Target, a bacterial protein containing a HicB-like antitoxin domain: MYKDLYVFPAIFDYAEDGISVEFPDLPGCLTCGDNTEEALKNAKEALELHLYGMEKDNEPIPEPTPIDKIKIEPNQVLVLVEAWMPLVRSEMDNKAVKKTLTLPKWLNDLAEKKKINFSRVLQQALKEQLGIKEREI

Starting binder, a nanobody of 116 residues: EVQLVESGGGQVETGGSLRLSCQASGSTSGIKFVAWFRQRPGKEREFVATIFSNNGRTTYGSSVKGRFTISRDNAKSTVYLQMNSLKPEDTAVYYCYAMSSGSESWGQGTQVTVSS

Here is the predicted structure of the unmutated complex.
């Protein structure tokens, strides 16, 4: 069973040409940045995508190694990175997909002449048929 | 920009060995790490191994640890993946990957097929 909240330690390795980031518990979860702020932003994104991929593949997600048990070298810093998976899952489920459809020619030609956004119309119609109401912001 | 060319793929029997090569060219001095990923038939791309440029440290995916070894030859700008004790589950297209600040590069991939 997958959790909603994960916190994993990352190793930030500082060099003259930038920062390398890895997660000791998640082999292959890698990124970098030119400065600490960028590296942290990229680390969060990398962790989120990596965990999402593991969830989709039904892979067990390991327990994080306690931060006080991780050995680091000179020029390395441990950083705890948080992933809130409900947001990640929602964002990935909302990614656009291509659908190939057919329409009667007369309807298609009228819609194109009026410059109707087919995708937006389809999305709205599906939401109504499914009973989905978007929240106001 | 960094260009990556993989080689060394092929067909081998279960229990056999192969050595993959990834030769880098272009702006290679900025590479932070080089990694191998693989895509098995019908599966998402998965991590195999990494070697970090600054200290040579290596990490491995759990399914290959103990069987695969990543190494480098800085004089040739080449990273190797020594694959031992190969299993049918290792059949995949293997991709070389390099990350630099602000960019990433993938190789074209090399096919590895492990027969029963």
């Amino acid at each position: 069973m997958y959790k909603d909240l994960y916190v994993f330690p990352a190793i930030f390795d500082y060099a003259e040409d930038g920062i390398s980031v890895e997660f000791p518990d998640l082999p292959g979860c890698l990124t970098c940045g030119d400065n600490t702020e960028e590296a942290l932003k990229n680390a969060k994104e990398a962790l989120e995508l990596h965990l999402y991929g593991m969830e989709k593949d039904n892979e067990p997600i390991p327990e994080p190694t306690p931060i006080d048990k991780i050995k680091i070298e000179p020029n390395q810093v441990l950083v705890l990175v948080e992933a809130w998976m409900p947001l990640v899952r929602s964002e990935m489920d909302n990614k656009a997909v291509k659908k190939t459809l057919t329409l009667p020619k007369w309807l298609n030609d009228l819609a194109e002449k009026k410059k109707i956004n087919f995708s937006r119309v389809l999305q709205q119609a599906l939401k109504e048929q499914l009973g989905i109401k978007e929240r106001e912001i | 920009e960094v260009q990556l060319v993989e080689s060394g793929g092929g067909q081998v029997e279960t229990g056999g060995s192969l050595r993959l090569s990834c030769q880098a060219s272009g702006s290679t001095s900025g590479i932070k790490f080089v990694a191998w990923f693989r895509q098995r038939p019908g599966k998402e791309r998965e991590f195999v191994a990494t070697i970090f440029s600054n200290n040579g440290r290596t990490t491995y995916g759990s399914s290959v640890k103990g069987r695969f070894t990543i190494s480098r030859d800085n004089a040739k700008s080449t990273v190797y993946l020594q694959m031992n004790s190969l299993k049918p589950e290792d059949t995949a297209v293997y991709y070389c990957y390099a990350m630099s600040s602000g960019s990433e590069s993938w190789g074209q991939g090399t096919q590895v097929t492990v027969s029963s």

The site centers on strands of the target that carry Asp13, Ser20, Glu22 and the stretch from Leu30 to Gly33. Loop residues Asp17 and Asp34 and helix residue Glu38 add to its negative charge. At the outset, the binder's Phe33 and Thr50 rest on Leu30, its Lys32 reaches Asp17, and its Arg57 pairs with Glu22. Residues are numbered sequentially along each chain, with no antibody numbering scheme.

All structures and outcomes here come from a structural model and are plausible but untested predictions.

## Design 1: K32R and N54H

Together, K32R in CDR1 and N54H in CDR2 are expected to enhance affinity. Lys32 hydrogen-bonds to the backbone of the target's Asp17 and lies against Gly18 and Cys32. Arg32 keeps these contacts, adding a hydrogen bond to the Gly33 backbone and a salt bridge with Asp34, probably because its broad guanidinium group can serve several acceptors at once. Position 54 trades a hydrogen bond to Asp13 for contact with Ala15. Both swaps enter the working design.

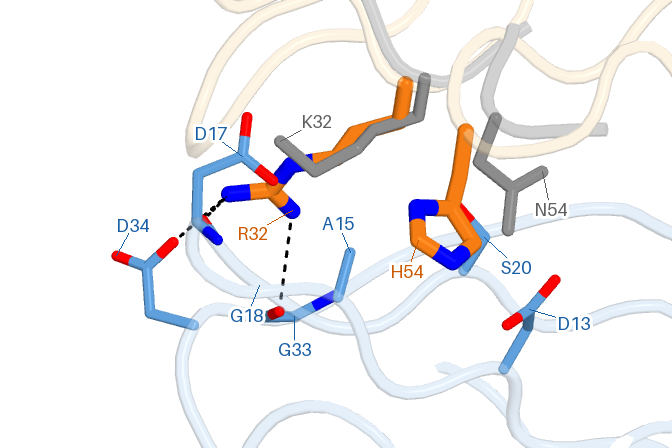
K32R and N54H near the target's Asp13, Ala15, Asp17 and Asp34, with old side chains gray, new ones orange and target residues blue. Dashes in these pictures mark polar contacts in a single prediction; the text follows the consensus of the predictions, so the two can differ.

## Design 2: S29H and R32S

The CDR1 swaps S29H and R32S are predicted to diminish binding sharply, and the model cannot place the binder reliably. Ser29 only grazes the target's Asp17, whereas Arg32 ties Asp17 to Gly33 and Asp34. Serine is too short to span that distance and has no charge, so R32S is the likelier cause.

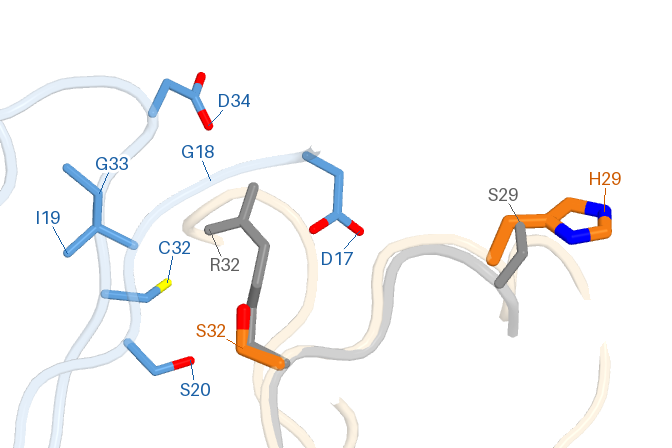
R32S and S29H laid onto the earlier pose, near the target's Asp17, Cys32 and Asp34.

## Design 3: F33S and S100F

Combining F33S in CDR1 with S100F in CDR3 is expected to hurt badly. No dependable complex emerges. Phe33 covers the target's Leu30 and Thr31, which a small polar serine would leave exposed. Phenylalanine at 100 may also be too bulky for a spot where serine just brushes the target's Cys32.

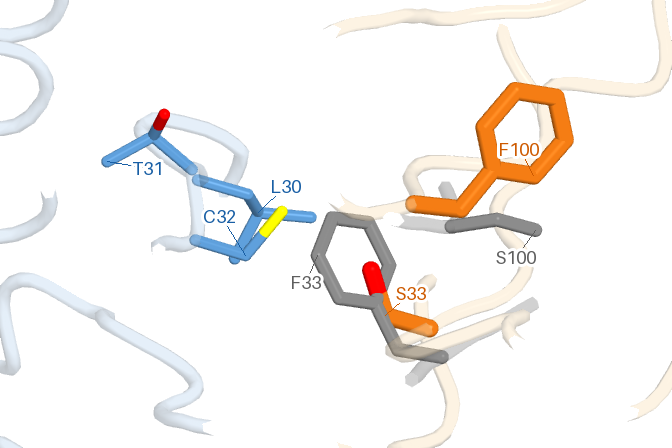
F33S and S100F beside the target's Leu30, Thr31 and Cys32.

## Design 4: R32L and H54I

R32L with H54I is expected to reduce affinity greatly, leaving the binder's position uncertain. Leucine can supply neither Arg32's hydrogen bonds nor its salt bridge to the target's Asp34. Isoleucine might still touch Ala15 as His54 does, but offers nothing to nearby Asp13. Both swaps put hydrocarbon beside carboxylates, a plausible mismatch.

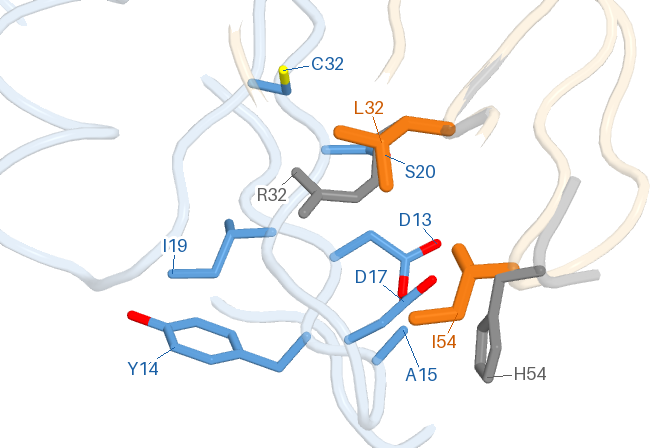
R32L and H54I laid onto the earlier pose, near the target's Asp13, Ala15 and Asp17.

## Design 5: R32Y and S101G

The pair R32Y and S101G is predicted to diminish binding severely, and no convincing arrangement is found. In the working design, both positions engage the target's Asp34, Arg32 through charge and Ser101 through a hydrogen bond. Tyrosine is neutral and glycine has no hydroxyl, so Asp34 presumably loses both partners.

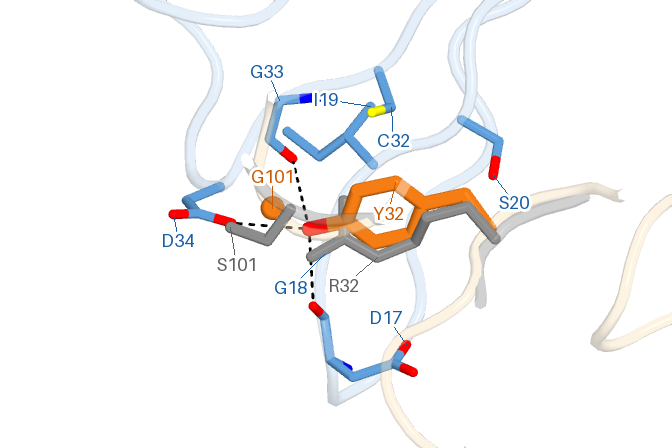
R32Y and S101G near the target's Asp17, Gly33 and Asp34.

## Design 6: F52H and S100A

F52H and S100A are expected to hurt considerably, with no trustworthy model of the complex. The binder's Phe52 lies across the target's Ser20 and Glu22, and the smaller, more polar histidine may cover them less well. Ser100 makes little contact, though its hydroxyl could matter to the shape of CDR3.

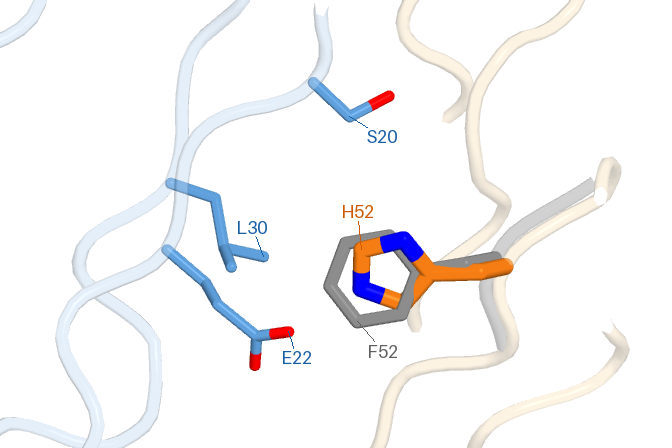
F52H beside the target's Ser20, Glu22 and Leu30.

## Design 7: G30L and T50P

A large reduction in affinity is expected from G30L and T50P, and the binder finds no clear placement. Its Gly30 has no lasting contact with the target, while Thr50 leans on Leu30. The trouble may lie within the nanobody: proline removes a backbone hydrogen-bond donor from a strand, and replacing glycine restricts how CDR1 can bend.

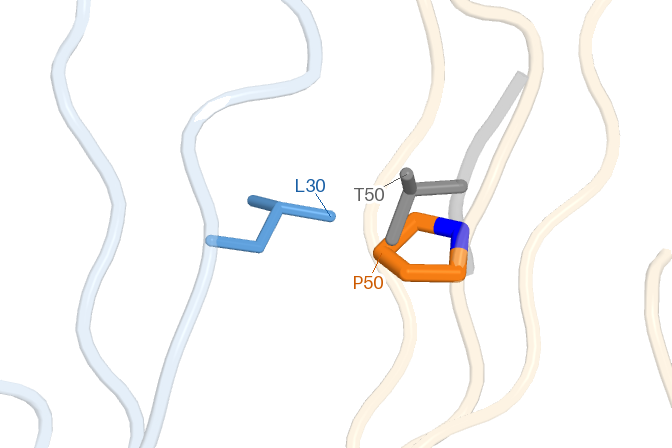
T50P next to the target's Leu30.

## Design 8: F33I and Y97W

F33I, joined by Y97W in CDR3, is predicted to boost binding substantially. Ile33 keeps the contacts that phenylalanine makes with the target's Leu30 and Thr31 and adds Ser20. Trp97 reaches Leu30, whereas tyrosine has no consistent partner. A compact branched side chain and a broad ring appear to enclose this hydrophobic spot more fully.

Elsewhere, the binder's Phe37 meets Gly28, and Arg57 forms a salt bridge with Asp13 as Asn55 loses its hydrogen bond there. Both swaps are carried forward.

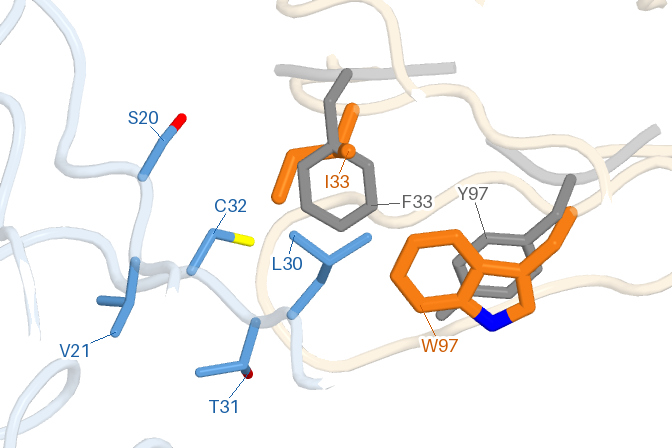
F33I and Y97W around the target's Ser20, Leu30 and Thr31.

## Design 9: T50I and N55S

The CDR2 swaps T50I and N55S are expected to reduce affinity steeply, and the binding mode becomes unclear. Thr50 now only skims the target's Leu30, and Asn55 scarcely reaches Asp13, so lost contacts explain little. Isoleucine might crowd the space around Leu30, or serine might alter the CDR2 turn.

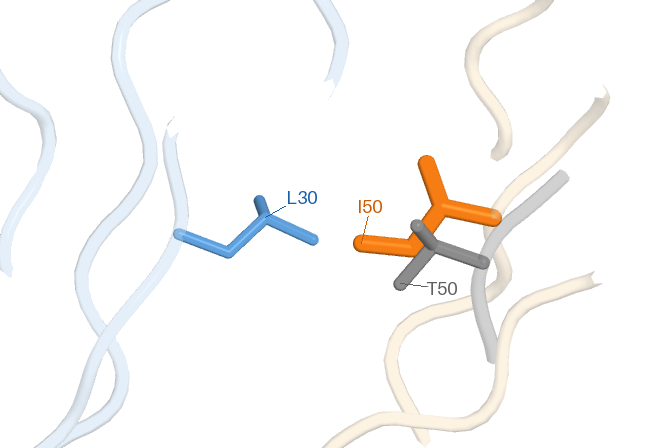
T50I alongside the target's Leu30.

## Design 10: T50D and M99A

T50D with M99A is expected to help. Asp50 sits more firmly against the target's Leu30 than threonine does, but brings a negative charge close to Glu22. Ala99 gives up methionine's packing against Thr31 and Cys32, retaining only a faint touch on the latter.

These local changes do not explain the gain, which may come from adjustments nearby. The binder's Arg32 gains a salt bridge with Asp17, Thr59 a hydrogen bond to Glu22, and Phe52 contact with Asp13, while His54 loses its packing on Asp13 and Arg57 its salt bridge there. Both swaps join the working design.

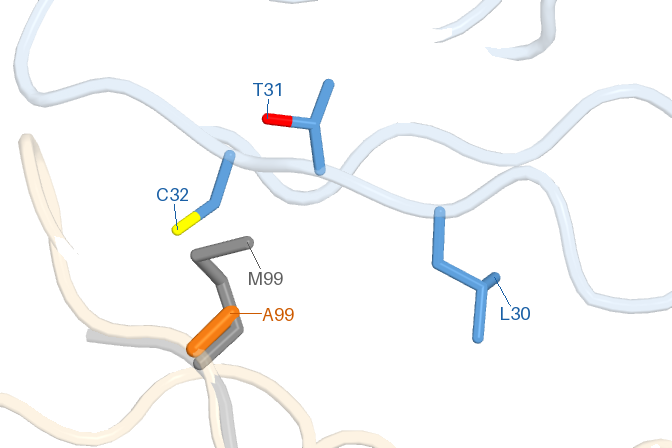
M99A beside the target's Leu30, Thr31 and Cys32.

## Design 11: R32M and T59G

R32M and T59G are predicted to diminish binding markedly. Met32 still lies along the target's Gly18 and Cys32, but loses the hydrogen bond to the Asp17 backbone and the salt bridges with Asp17 and Asp34. Gly59 gives up threonine's hydrogen bond to Glu22. With the packing at 32 preserved, the missing polar contacts are the likely cause.

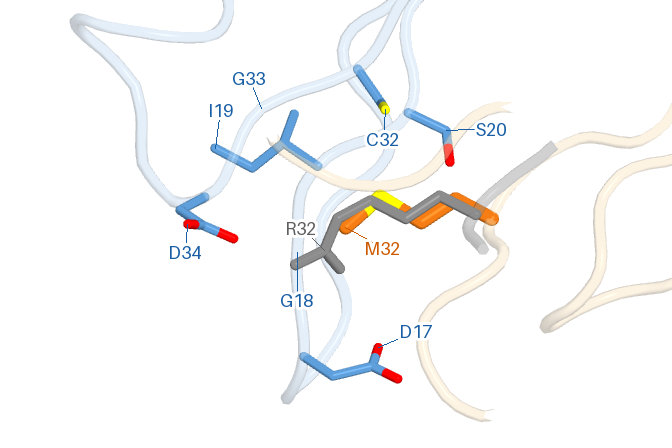
R32M near the target's Asp17, Gly18, Cys32 and Asp34.

## Design 12: G56D and S103G

G56D and S103G are expected to leave affinity essentially unchanged. Neither position holds on to the target before or after, which probably explains the tolerance. The binder's Arg32 exchanges its Asp17 salt bridge for a hydrogen bond to the Gly33 backbone, and Ser101 loses touch with Gly33 and Glu38. The working design stays as it is.

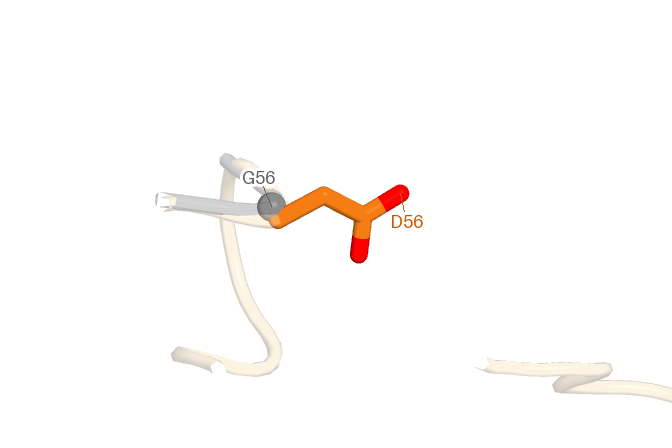
G56D, with no target residue close enough to be drawn.

## Design 13: F52I and G102T

F52I together with G102T is expected to hurt a great deal. Phe52 spreads over the target's Asp13, Ser20 and Glu22, but isoleucine reaches only Ser20, suggesting that this surface suits a flat ring. Thr102 loses glycine's light contact with Glu38 and Asn42, and neighboring Ser101 loses its hydrogen bond to Glu38. A new bond from the binder's Asn55 to Asp13 does not appear to compensate.

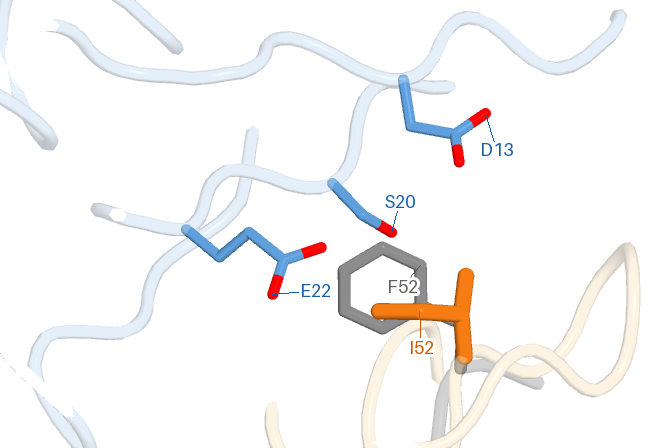
F52I beside the target's Asp13, Ser20 and Glu22.

## Design 14: A35S and S101D

With A35S and S101D, affinity is expected to be much reduced, and the model settles on no reliable complex. The binder's Ser101 nestles against the target's Gly33 and hydrogen-bonds to Asp34 and Glu38. Aspartate would replace a donor with a negative charge between these acids, a likely source of repulsion. Ser35 also adds polarity at the edge of Leu30.

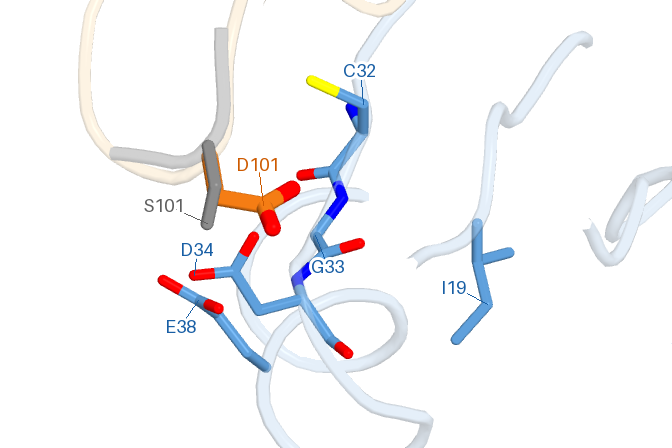
S101D laid onto the earlier pose, near the target's Gly33, Asp34 and Glu38.

## Design 15: H54E and N55Y

The neighboring swaps H54E and N55Y are predicted to diminish binding strongly. His54 now hydrogen-bonds to the target's Asp13 and touches Ala15; glutamate does neither and may be repelled by Asp13. Tyr55 leans on Glu73 and Pro74, where asparagine only brushes Asp13 and Asn75.

The whole binder shifts. Its Phe52 meets Ile11 and Thr59 meets Pro27, but Arg32 lets go of Asp17 and Gly18, so the new contacts seem to come at the price of better ones.

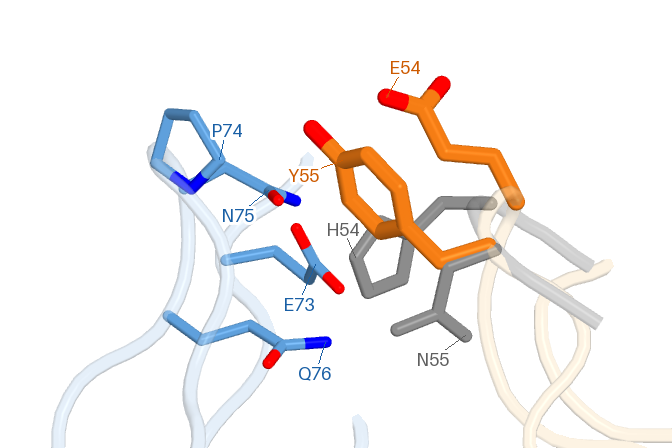
N55Y and H54E, with the old binder laid onto the new pose, near the target's Glu73, Pro74 and Asn75.

## Design 16: H54F and S100Y

H54F and S100Y are expected to hurt heavily, leaving the binder without a well-defined position. Phenylalanine keeps a ring at 54 but cannot hydrogen-bond to the target's Asp13. Tyrosine adds bulk where Ser100 hardly meets the target's Cys32. Either swap could be responsible.

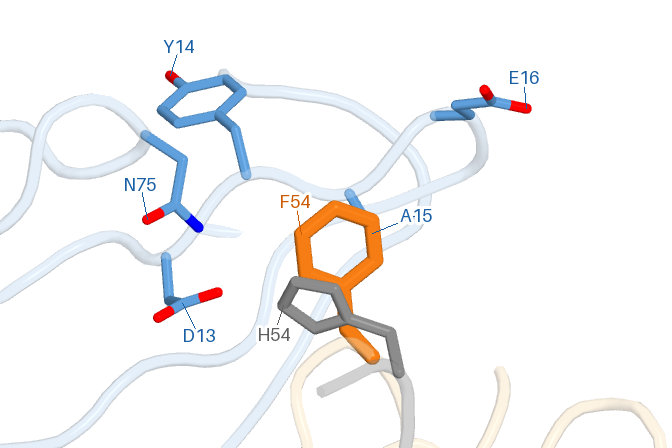
H54F laid onto the earlier pose, near the target's Asp13 and Ala15.

## Design 17: I33F and H54R

The reversion I33F, paired with H54R, is expected to reduce affinity. Phe33 keeps the target's Ser20 and Leu30 but trades Thr31 for Val21. Arg54 forms salt bridges with Asp13 and Glu73 while leaving Ala15.

Elsewhere, Asp50 moves away from Glu22 and the binder's Arg32 lies closer along Asp17, but Arg32 loses its salt bridge with Asp34 and Phe37 loses Gly28. One reading is that attractive local charges cannot make up for a disturbed fit across the site.

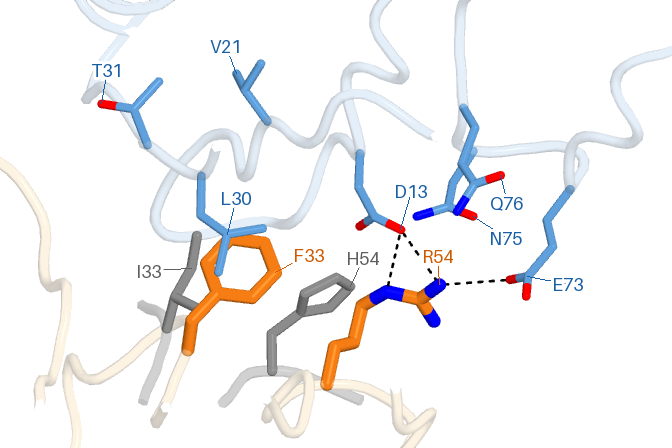
I33F and H54R near the target's Asp13, Val21, Leu30 and Glu73.

## What the target wants

The best overall is design 10, which carries K32R, F33I, T50D, N54H, Y97W and M99A. Its modelled interface is confident, and it is expected to have greatly enhanced affinity over the start.

Final binder: EVQLVESGGGQVETGGSLRLSCQASGSTSGIRIVAWFRQRPGKEREFVADIFSHNGRTTYGSSVKGRFTISRDNAKSTVYLQMNSLKPEDTAVYYCWAASSGSESWGQGTQVTVSS

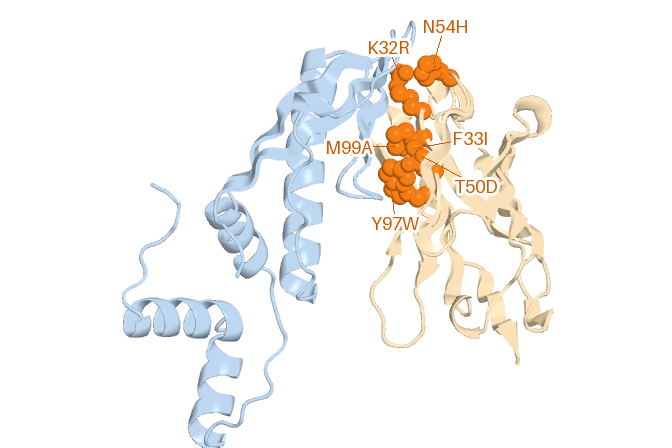
The final complex, with the target pale blue, the binder pale orange and side chains that differ from the start as orange spheres.

The predictions favor a hydrophobic center surrounded by partners for the target's acids, although swaps always come in pairs and their individual roles are inferred. At the center, the binder's branched Ile33 and broad Trp97 cover Leu30, while framework Phe37 and Phe47 rest on the adjoining loop at Gly28. Position 52 does best with a flat, nonpolar ring across Ser20.

Around this center, the favored residues are a long, positively charged arginine at 32 for Asp17 and Asp34, a small hydroxyl-bearing serine at 101 for Asp34 and Glu38, and a hydrogen-bonding histidine at 54 for Asp13. Arg57 and Thr59 attend to Glu22.

The predictions argue against neutral residues at 32, acidic or purely hydrophobic ones at 54, an acid at 101, and proline or isoleucine at 50. Every design that replaces Ser100 also fares poorly. Positions 56 and 103 appear tolerant, and like charges are not always prohibitive: the binder's Asp50 sits near Glu22, and its Glu44 near Asp57, in the design predicted to bind best.